The target was a dinitrogenase iron-molybdenum cofactor biosynthesis domain-containing protein from Sphingomonadaceae, or possibly one domain of it. Its site consisted largely of loops, with exposed aromatic side chains and glycine-rich stretches of backbone. The binder was a 78-residue miniprotein.

Target sequence: MSHSALSRPEPSARTALLVTHSHEGTVLCPFFSKCDGLLIIDPDNGSREFRAREDDTPDAMCDLILKTGVHRLVLGFIGGPAAQKLRAAGIDIRLGSGALAVDELVIGFDDLPAAWAHPDGACADQ

Starting binder: MYRIKVTLKNYEGEEVSIDVSKPYTLEETVKYLKEEMTGTEYVEILVEEFEDGKLIAYVILKPIDGKWKVVEEEDYLN

The predicted pose of the binder on its target:
Amino acid sequence: MSHSALSRPEPSARTALLVTHSHEGTVLCPFFSKCDGLLIIDPDNGSREFRAREDDTPDAMCDLILKTGVHRLVLGFIGGPAAQKLRAAGIDIRLGSGALAVDELVIGFDDLPAAWAHPDGACADQ
Amino acid sequence: MYRIKVTLKNYEGEEVSIDVSKPYTLEETVKYLKEEMTGTEYVEILVEEFEDGKLIAYVILKPIDGKWKVVEEEDYLN
Repeated sequence: MSHSALSRPEPSARTALLVTHSHEGTVLCPFFSKCDGLLIIDPDNGSREFRAREDDTPDAMCDLILKTGVHRLVLGFIGGPAAQKLRAAGIDIRLGSGALAVDELVIGFDDLPAAWAHPDGACADQ
Repeated sequence: MYRIKVTLKNYEGEEVSIDVSKPYTLEETVKYLKEEMTGTEYVEILVEEFEDGKLIAYVILKPIDGKWKVVEEEDYLN
């Protein structure tokens, strides 16, 4: 009786959130183009990293997200082209509530509604 | 304390609601939605007012002729 002795690393639970900094702390930003940047949380070890946006364009923000290597993203409002680009890269995009703390959003990620990321090809058979 | 919840339709026609954690004014919310969500079919904006964690009033706005108009409101405090 033999089973594989090689375990592949589990997919990272690292989760990116679009955030803004306020006097009350770092909170989910509801608007993709108005955020201060990305907060990246690894719930397995509690590490946190912030990456500030350098450019207000949706493409630059998408590139910043893609550079993180995350597969889990929490946000609010996002334009269709940006959402499609991120989904095409394999990112699981979930809608967050601004009423929840960022740690609650990460812990409850699988319970968040999926959003936005429909391929344009859903309407291609015309 | 106020909360703003925006409901819109995704590509499959399903309604999706998003809460704004730090609502700006209603005017700012409408402005930023227009800037961010080109081509999206909006359903409504719900504005809720809370006192001590209890809902005490709400207003529902819908897009009519390119403008957000109040179509329903309640005030639970007289």

All structures and binding outcomes described here were computed by a predictive model, not measured. Each mutant was made from the incumbent, the best design so far, and replaced it only by ranking higher. All mutations were in the binder.

## Mutant 1: E12I, E36D, M37Q

With E12I, E36D and M37Q, the binder ranked lower than the starting design. Glu36, in its first helix, had packed against target Phe32, Ser33 and Phe77 and hydrogen-bonded to Ser33. In the binder's loops, Met37 had touched target Phe77 and Ile78, while Glu12 only grazed His118. The mutant had no reliable pose. A shorter acid and a polar replacement for methionine may both have suited this nonpolar patch poorly.

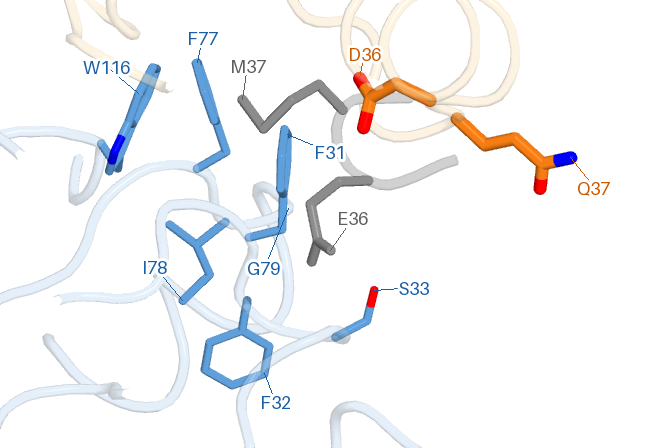
E36D and M37Q laid onto the earlier pose near target Phe32, Ser33, Phe77 and Ile78, with old side chains gray, new ones orange and target residues blue. Only one of the repeated predictions is pictured each time, with dashes for its possible hydrogen bonds; the discussion ignores those that don't recur across predictions.

## Mutant 2: V20K, E35R

V20K and E35R left predicted binding essentially unchanged. Loop residue Val20 had packed against target Pro30 and Phe77; lysine, whose stem is nonpolar, lay against Pro30 and Phe31 instead. Arg35 gave up the salt bridge from Glu35 to target Lys34. New backbone hydrogen bonds to target Gly79 and Ser97 may have offset that loss.

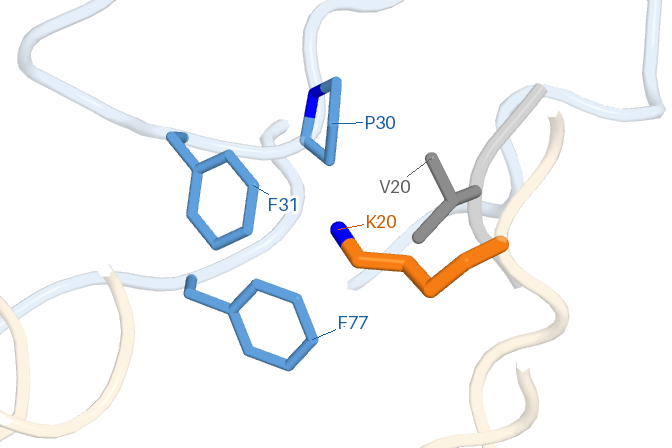
V20K beside target Pro30, Phe31 and Phe77.

## Mutant 3: D19N, E36N

The D19N, E36N mutant was predicted to bind worse. Asp19, in the binder's second strand, had rested against target Ser97, and Glu36 had both packed and hydrogen-bonded around Ser33. No dependable pose emerged. Both mutations removed a negative charge, but E36N also shortened a well-connected side chain, making it the likelier cause.

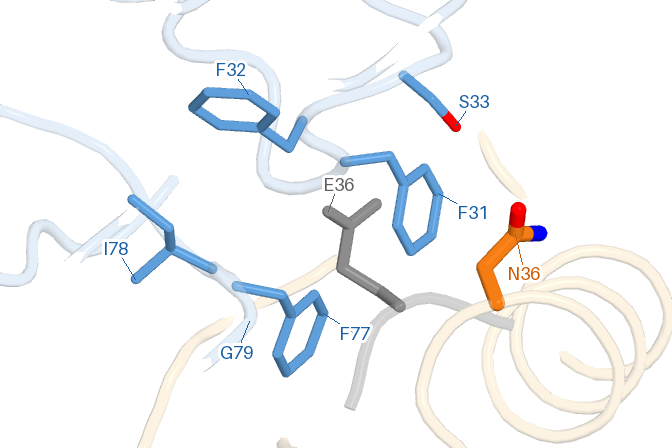
E36N near target Phe31 to Ser33 and Phe77 to Gly79.

## Mutant 4: L33H, E35Y, E36D

Combining L33H, E35Y and E36D reduced predicted binding sharply. These helix positions had supplied leucine packing on target Phe31 and Phe77, the salt bridge to Lys34 and the contacts around Ser33. The model could not place the mutant with confidence. Polar histidine was plausibly a poor substitute for leucine against two phenyl rings, although its effect was not isolated.

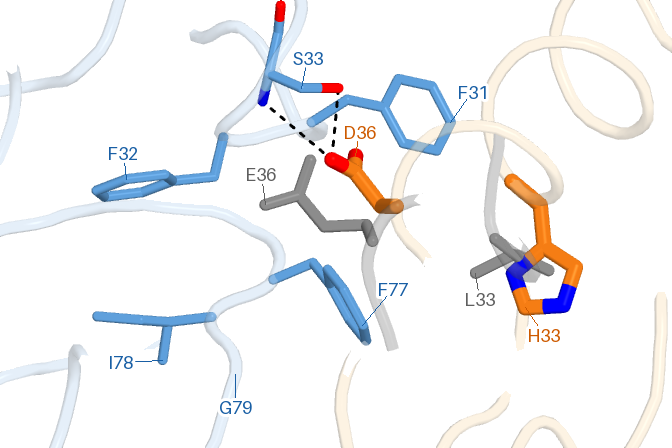
L33H and E36D near target Phe31, Ser33 and Phe77.

## Mutant 5: E12N, T29E

E12N with T29E ranked far lower. Glu12 had only brushed target His118, and helix residue Thr29 had only brushed Phe31, yet the pose became uncertain. Such marginal contacts did not explain so large a loss.

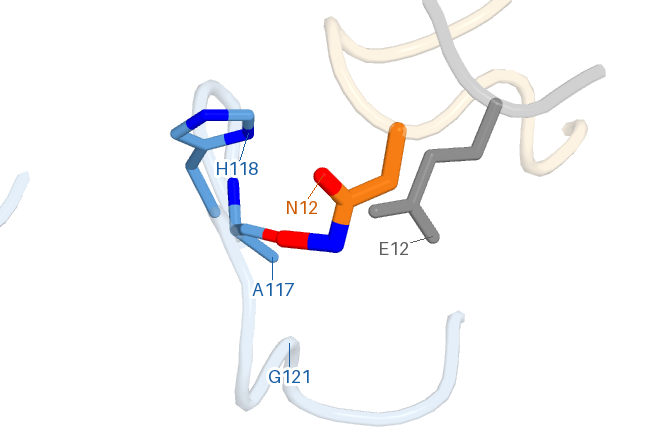
E12N near target Ala117, His118 and Gly121.

## Mutant 6: E35D

E35D alone made no appreciable difference in silico. The shorter aspartate still formed the salt bridge to target Lys34, and binder Tyr42 gained contact with Phe77. The flexible lysine could presumably meet a carboxylate at either distance.

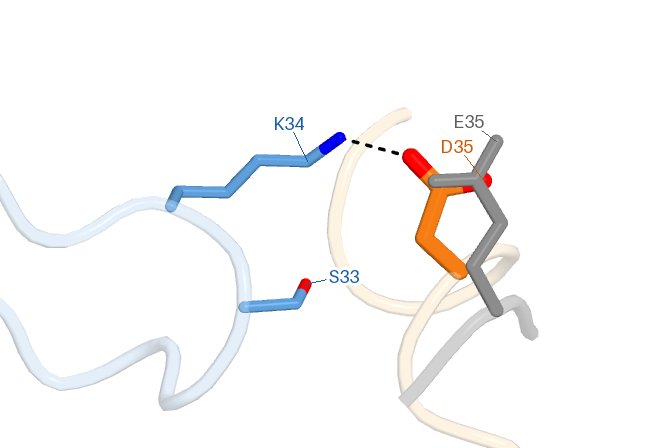
E35D beside target Ser33 and Lys34.

## Mutant 7: Y11V, E36N

Predicted affinity was much lower with Y11V and E36N. Loop residue Tyr11 had packed against target Gly80 and Trp116, a span that valine would struggle to cover, and the glutamate at target Ser33 was again shortened and neutralized. With no credible pose, the two effects could not be separated.

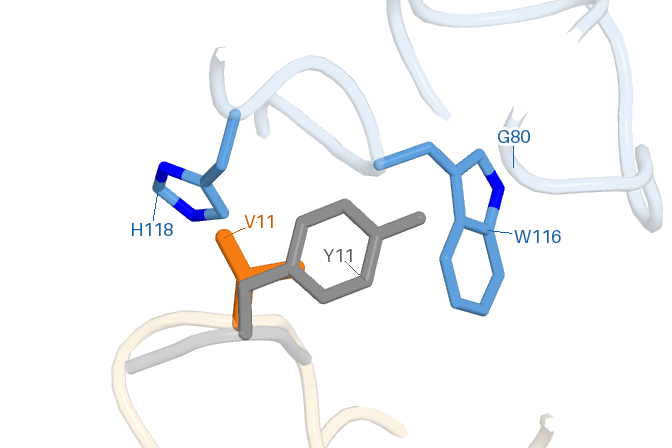
Y11V laid onto the earlier pose near target Gly80, Trp116 and His118.

## Mutant 8: Y32M

The single mutant Y32M underperformed in silico. Tyr32, on the helix, had lain against target Phe31 and Lys34, whereas the methionine variant found no convincing pose. A flat ring can pack against both a phenyl group and a lysine stem, and this design may have relied on that support.

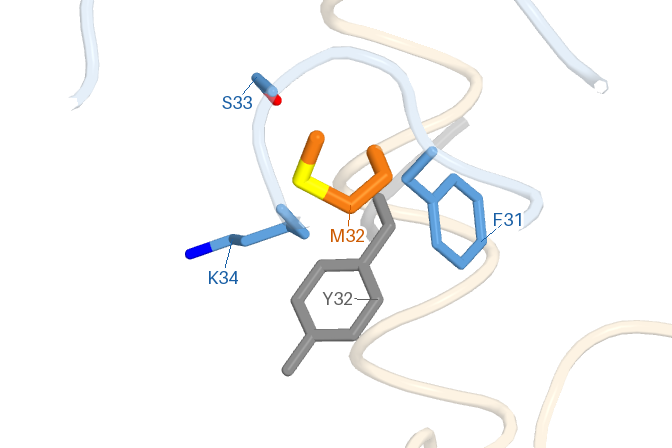
Y32M near target Phe31, Ser33 and Lys34.

## Mutant 9: S21Y

S21Y ranked level with the incumbent. Loop residue Ser21 had touched target Gly98, and tyrosine extended the contact to Ala99, while binder Glu36 exchanged Phe77 for Phe31. There was evidently room for a ring, but the extra bulk brought no predicted benefit.

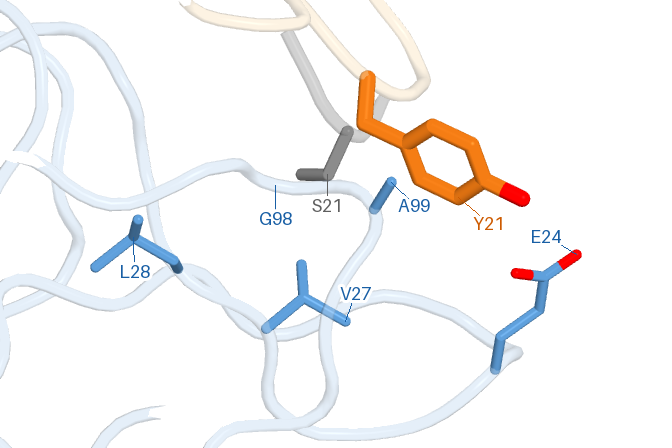
S21Y near target Val27, Leu28, Gly98 and Ala99.

## Mutant 10: K22L, Y24R, Y32N

K22L, Y24R and Y32N together reduced predicted binding. Loop residue Lys22 had formed a salt bridge with target Glu24, and both tyrosines had packed on target Phe31. The mutant's placement was unreliable, perhaps because it lost a charge pair and both rings at once.

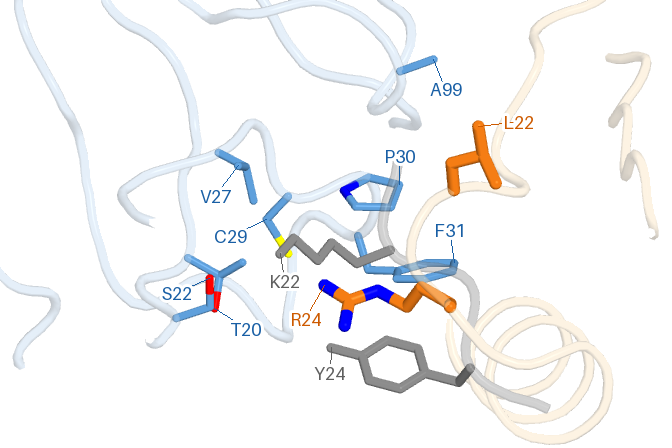
K22L and Y24R near target Val27, Pro30 and Phe31.

## Mutant 11: I18L, E41P

The I18L, E41P mutant ranked higher and became the incumbent. In the second strand, Ile18 had touched target Gly76, Phe77 and Leu95; of these, leucine kept only Leu95. In a loop, Glu41 had made no lasting contact, whereas Pro41 packed on target Phe77.

The pose shifted. Binder Asp19 gained a backbone hydrogen bond to target Ser97, and binder Pro23 met Val27 and Pro30, while Glu36 and Met37 left Phe77. Proline may have helped by stiffening the loop and offering a nonpolar ring, but neither mutation was tested alone.

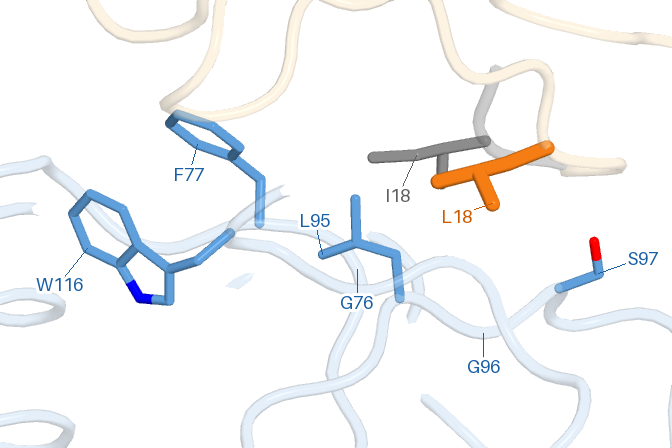
I18L near target Gly76, Phe77, Leu95 and Trp116.

## Mutant 12: D19A, S21N, Y42E

D19A, S21N and Y42E improved predicted binding further, and all were carried forward. Ala19 kept the backbone hydrogen bonds that Asp19 had made to target Ser97 and Gly98, along with the packing on Ala99. Ser21 had by then lost steady contact, but Asn21 packed on target Gly98 and hydrogen-bonded to its backbone. Loop residue Tyr42 had grazed target Phe31, and Glu42 had no consistent partner.

The pose moved again, bringing binder Leu18 onto target Phe77 and Ser97 and taking Tyr11 off Trp116. An amide suits exposed glycine backbone, so Asn21 was a plausible contributor, though the gain belonged to the whole set.

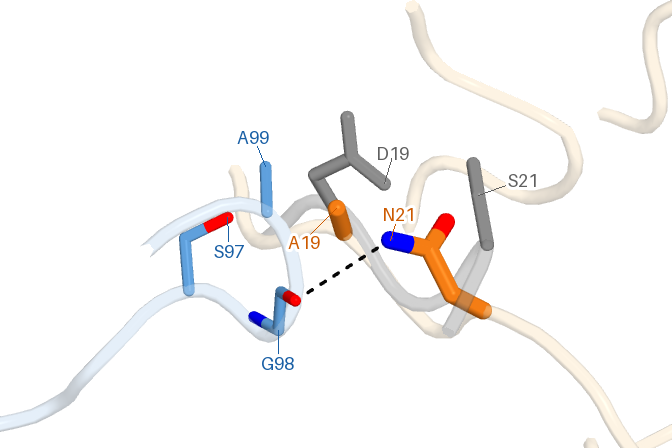
D19A and S21N along target Ser97, Gly98 and Ala99.

## Mutant 13: Y2R

Y2R outperformed the incumbent in silico and replaced it. Neither tyrosine nor arginine at this first-strand position held any contact with the target. Elsewhere, binder Asn10 and Val16 gained packing on target Trp116, Glu36 returned to Phe77, and Thr29 left Phe31. The benefit was presumably indirect, and the contacts did not reveal how it arose.

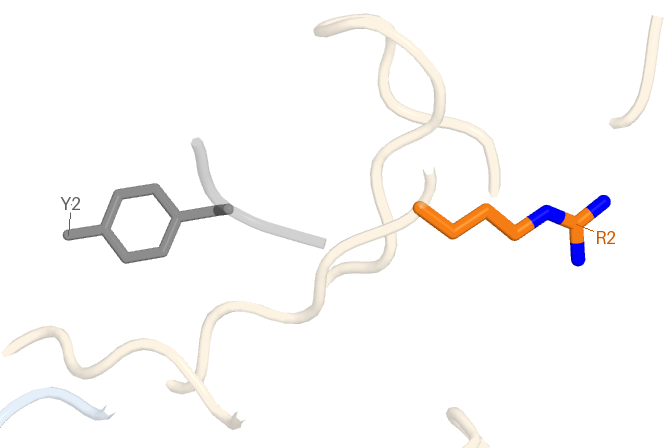
Y2R, with the old binder laid onto the new pose and no target residue close enough to be drawn.

## Mutant 14: E12L, Y32N

Predicted affinity stayed about the same with E12L and Y32N. Position 12 was clear of the target before and after. Asn32 retained the tyrosine's contact with target Phe31 but lost Lys34. The ring was thus dispensable here, despite the result with Y32M; perhaps the shifted interface depended on it less.

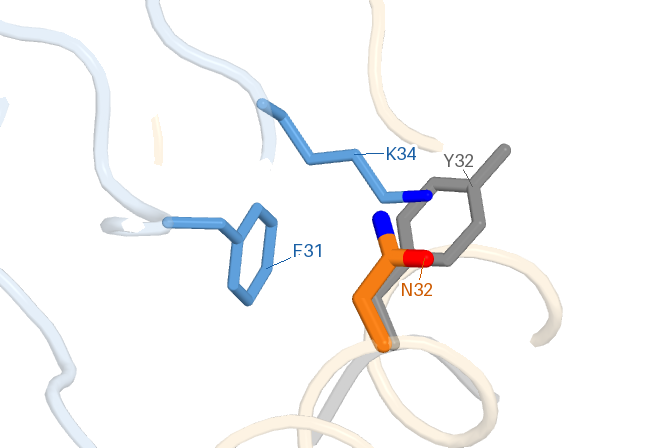
Y32N beside target Phe31 and Lys34.

## Mutant 15: V6I, Y11F, E36R

The binder carrying V6I, Y11F and E36R was predicted to bind far worse. First-strand Val6 had packed on target Phe77, and Tyr11 no longer had a steady contact. Glu36 had nestled among target Phe31, Phe32, Ser33, Phe77 and Ile78, hydrogen-bonding to Ser33 and the backbone of Phe32 and Gly79. No trustworthy pose remained. E36R was the most suspect mutation, since a bulky, positive hydrogen-bond donor would fit poorly where a carboxylate had been accepting bonds.

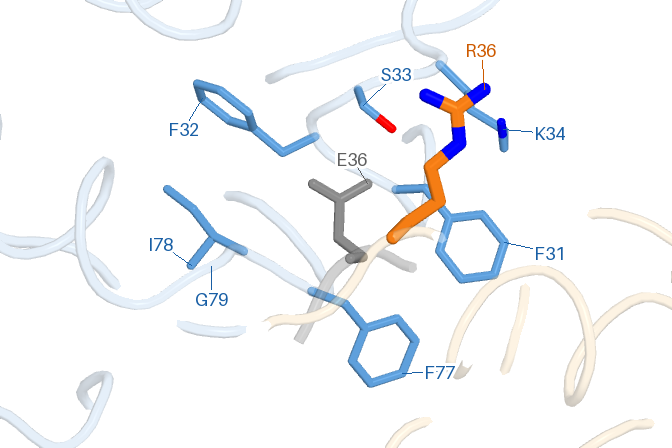
E36R laid onto the earlier pose among target Phe31 to Lys34 and Phe77 to Gly79.

## Mutant 16: E14Q, A19E

E14Q and A19E neither raised nor lowered the ranking appreciably. In the second strand, Gln14 packed on target Trp116, which Glu14 had only skimmed. Glu19 reproduced alanine's contacts with target Ser97, Gly98 and Ala99. Position 19 appeared to work mainly through its main chain, accommodating alanine, aspartate or glutamate.

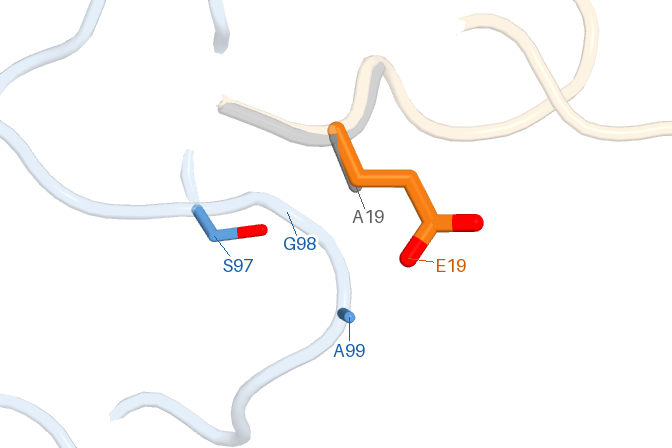
A19E along target Ser97, Gly98 and Ala99.

## Mutant 17: V6S, E36D, E42A

V6S, E36D and E42A greatly reduced predicted binding. Ser6 still touched target Phe77, and Ala42 touched Trp116, as Glu42 had come to do. Asp36 kept the glutamate's hydrogen bonds but lost its packing on target Phe31, Phe32, Ser33, Phe77 and Ile78. Binder Leu18 and Ala19 also shed contacts. Hydrogen bonds alone apparently did not suffice: glutamate's extra methylene may have filled the recess, although a polar serine against Phe77 could also have been costly.

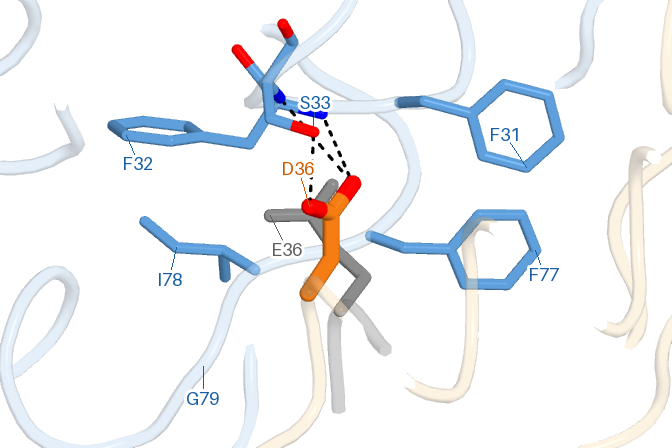
E36D among target Phe31, Phe32, Ser33, Phe77, Ile78 and Gly79.

## The best design

Mutant 13, carrying Y2R, I18L, D19A, S21N, E41P and Y42E, was the best overall. It ranked far higher than the starting design, and its interface was predicted with confidence.

Final binder: MRRIKVTLKNYEGEEVSLAVNKPYTLEETVKYLKEEMTGTPEVEILVEEFEDGKLIAYVILKPIDGKWKVVEEEDYLN

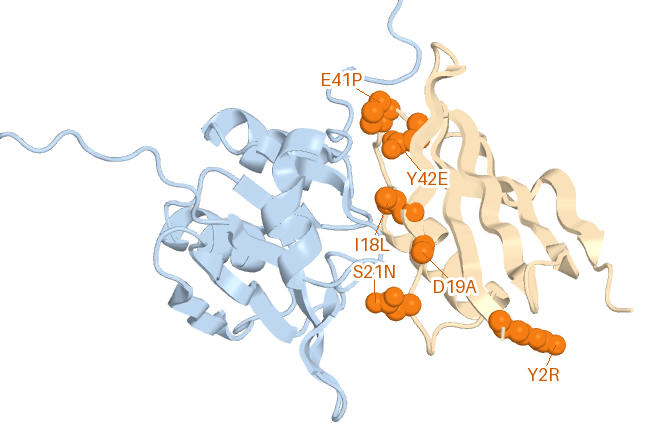
The final complex, with the target pale blue, the binder pale orange and side chains that differ from the start as orange spheres.

## What the target favored

The predictions favored glutamate at binder position 36, where it both hydrogen-bonded to the target's Phe32–Ser33 loop and packed against its surroundings. Every mutant with aspartate, asparagine or arginine there ranked lower, though each also carried other mutations.

They also favored nonpolar cover for the target's aromatic rings. Binder Val6, Leu8, Leu18, Val20, Leu33 and Met37 surrounded Phe77; Tyr24, Tyr32 and Leu33 met Phe31; and Leu8, Val16 and Pro41 lay against Trp116. Exposed target backbone was matched by hydrogen bonds, from the main chain of binder Ala19 to Ser97 and Gly98, from Asn21 to Gly98, and from the main chain of Thr38 to Gly80. Arg2 was favored without touching the target.

Positions 19 and 35 tolerated some variety, and the salt bridge to target Lys34 appeared optional. The changes to avoid, on these predictions, were replacing Glu36 and, more tentatively, putting polar residues at positions 6, 33 and 37 or stripping both tyrosines from target Phe31.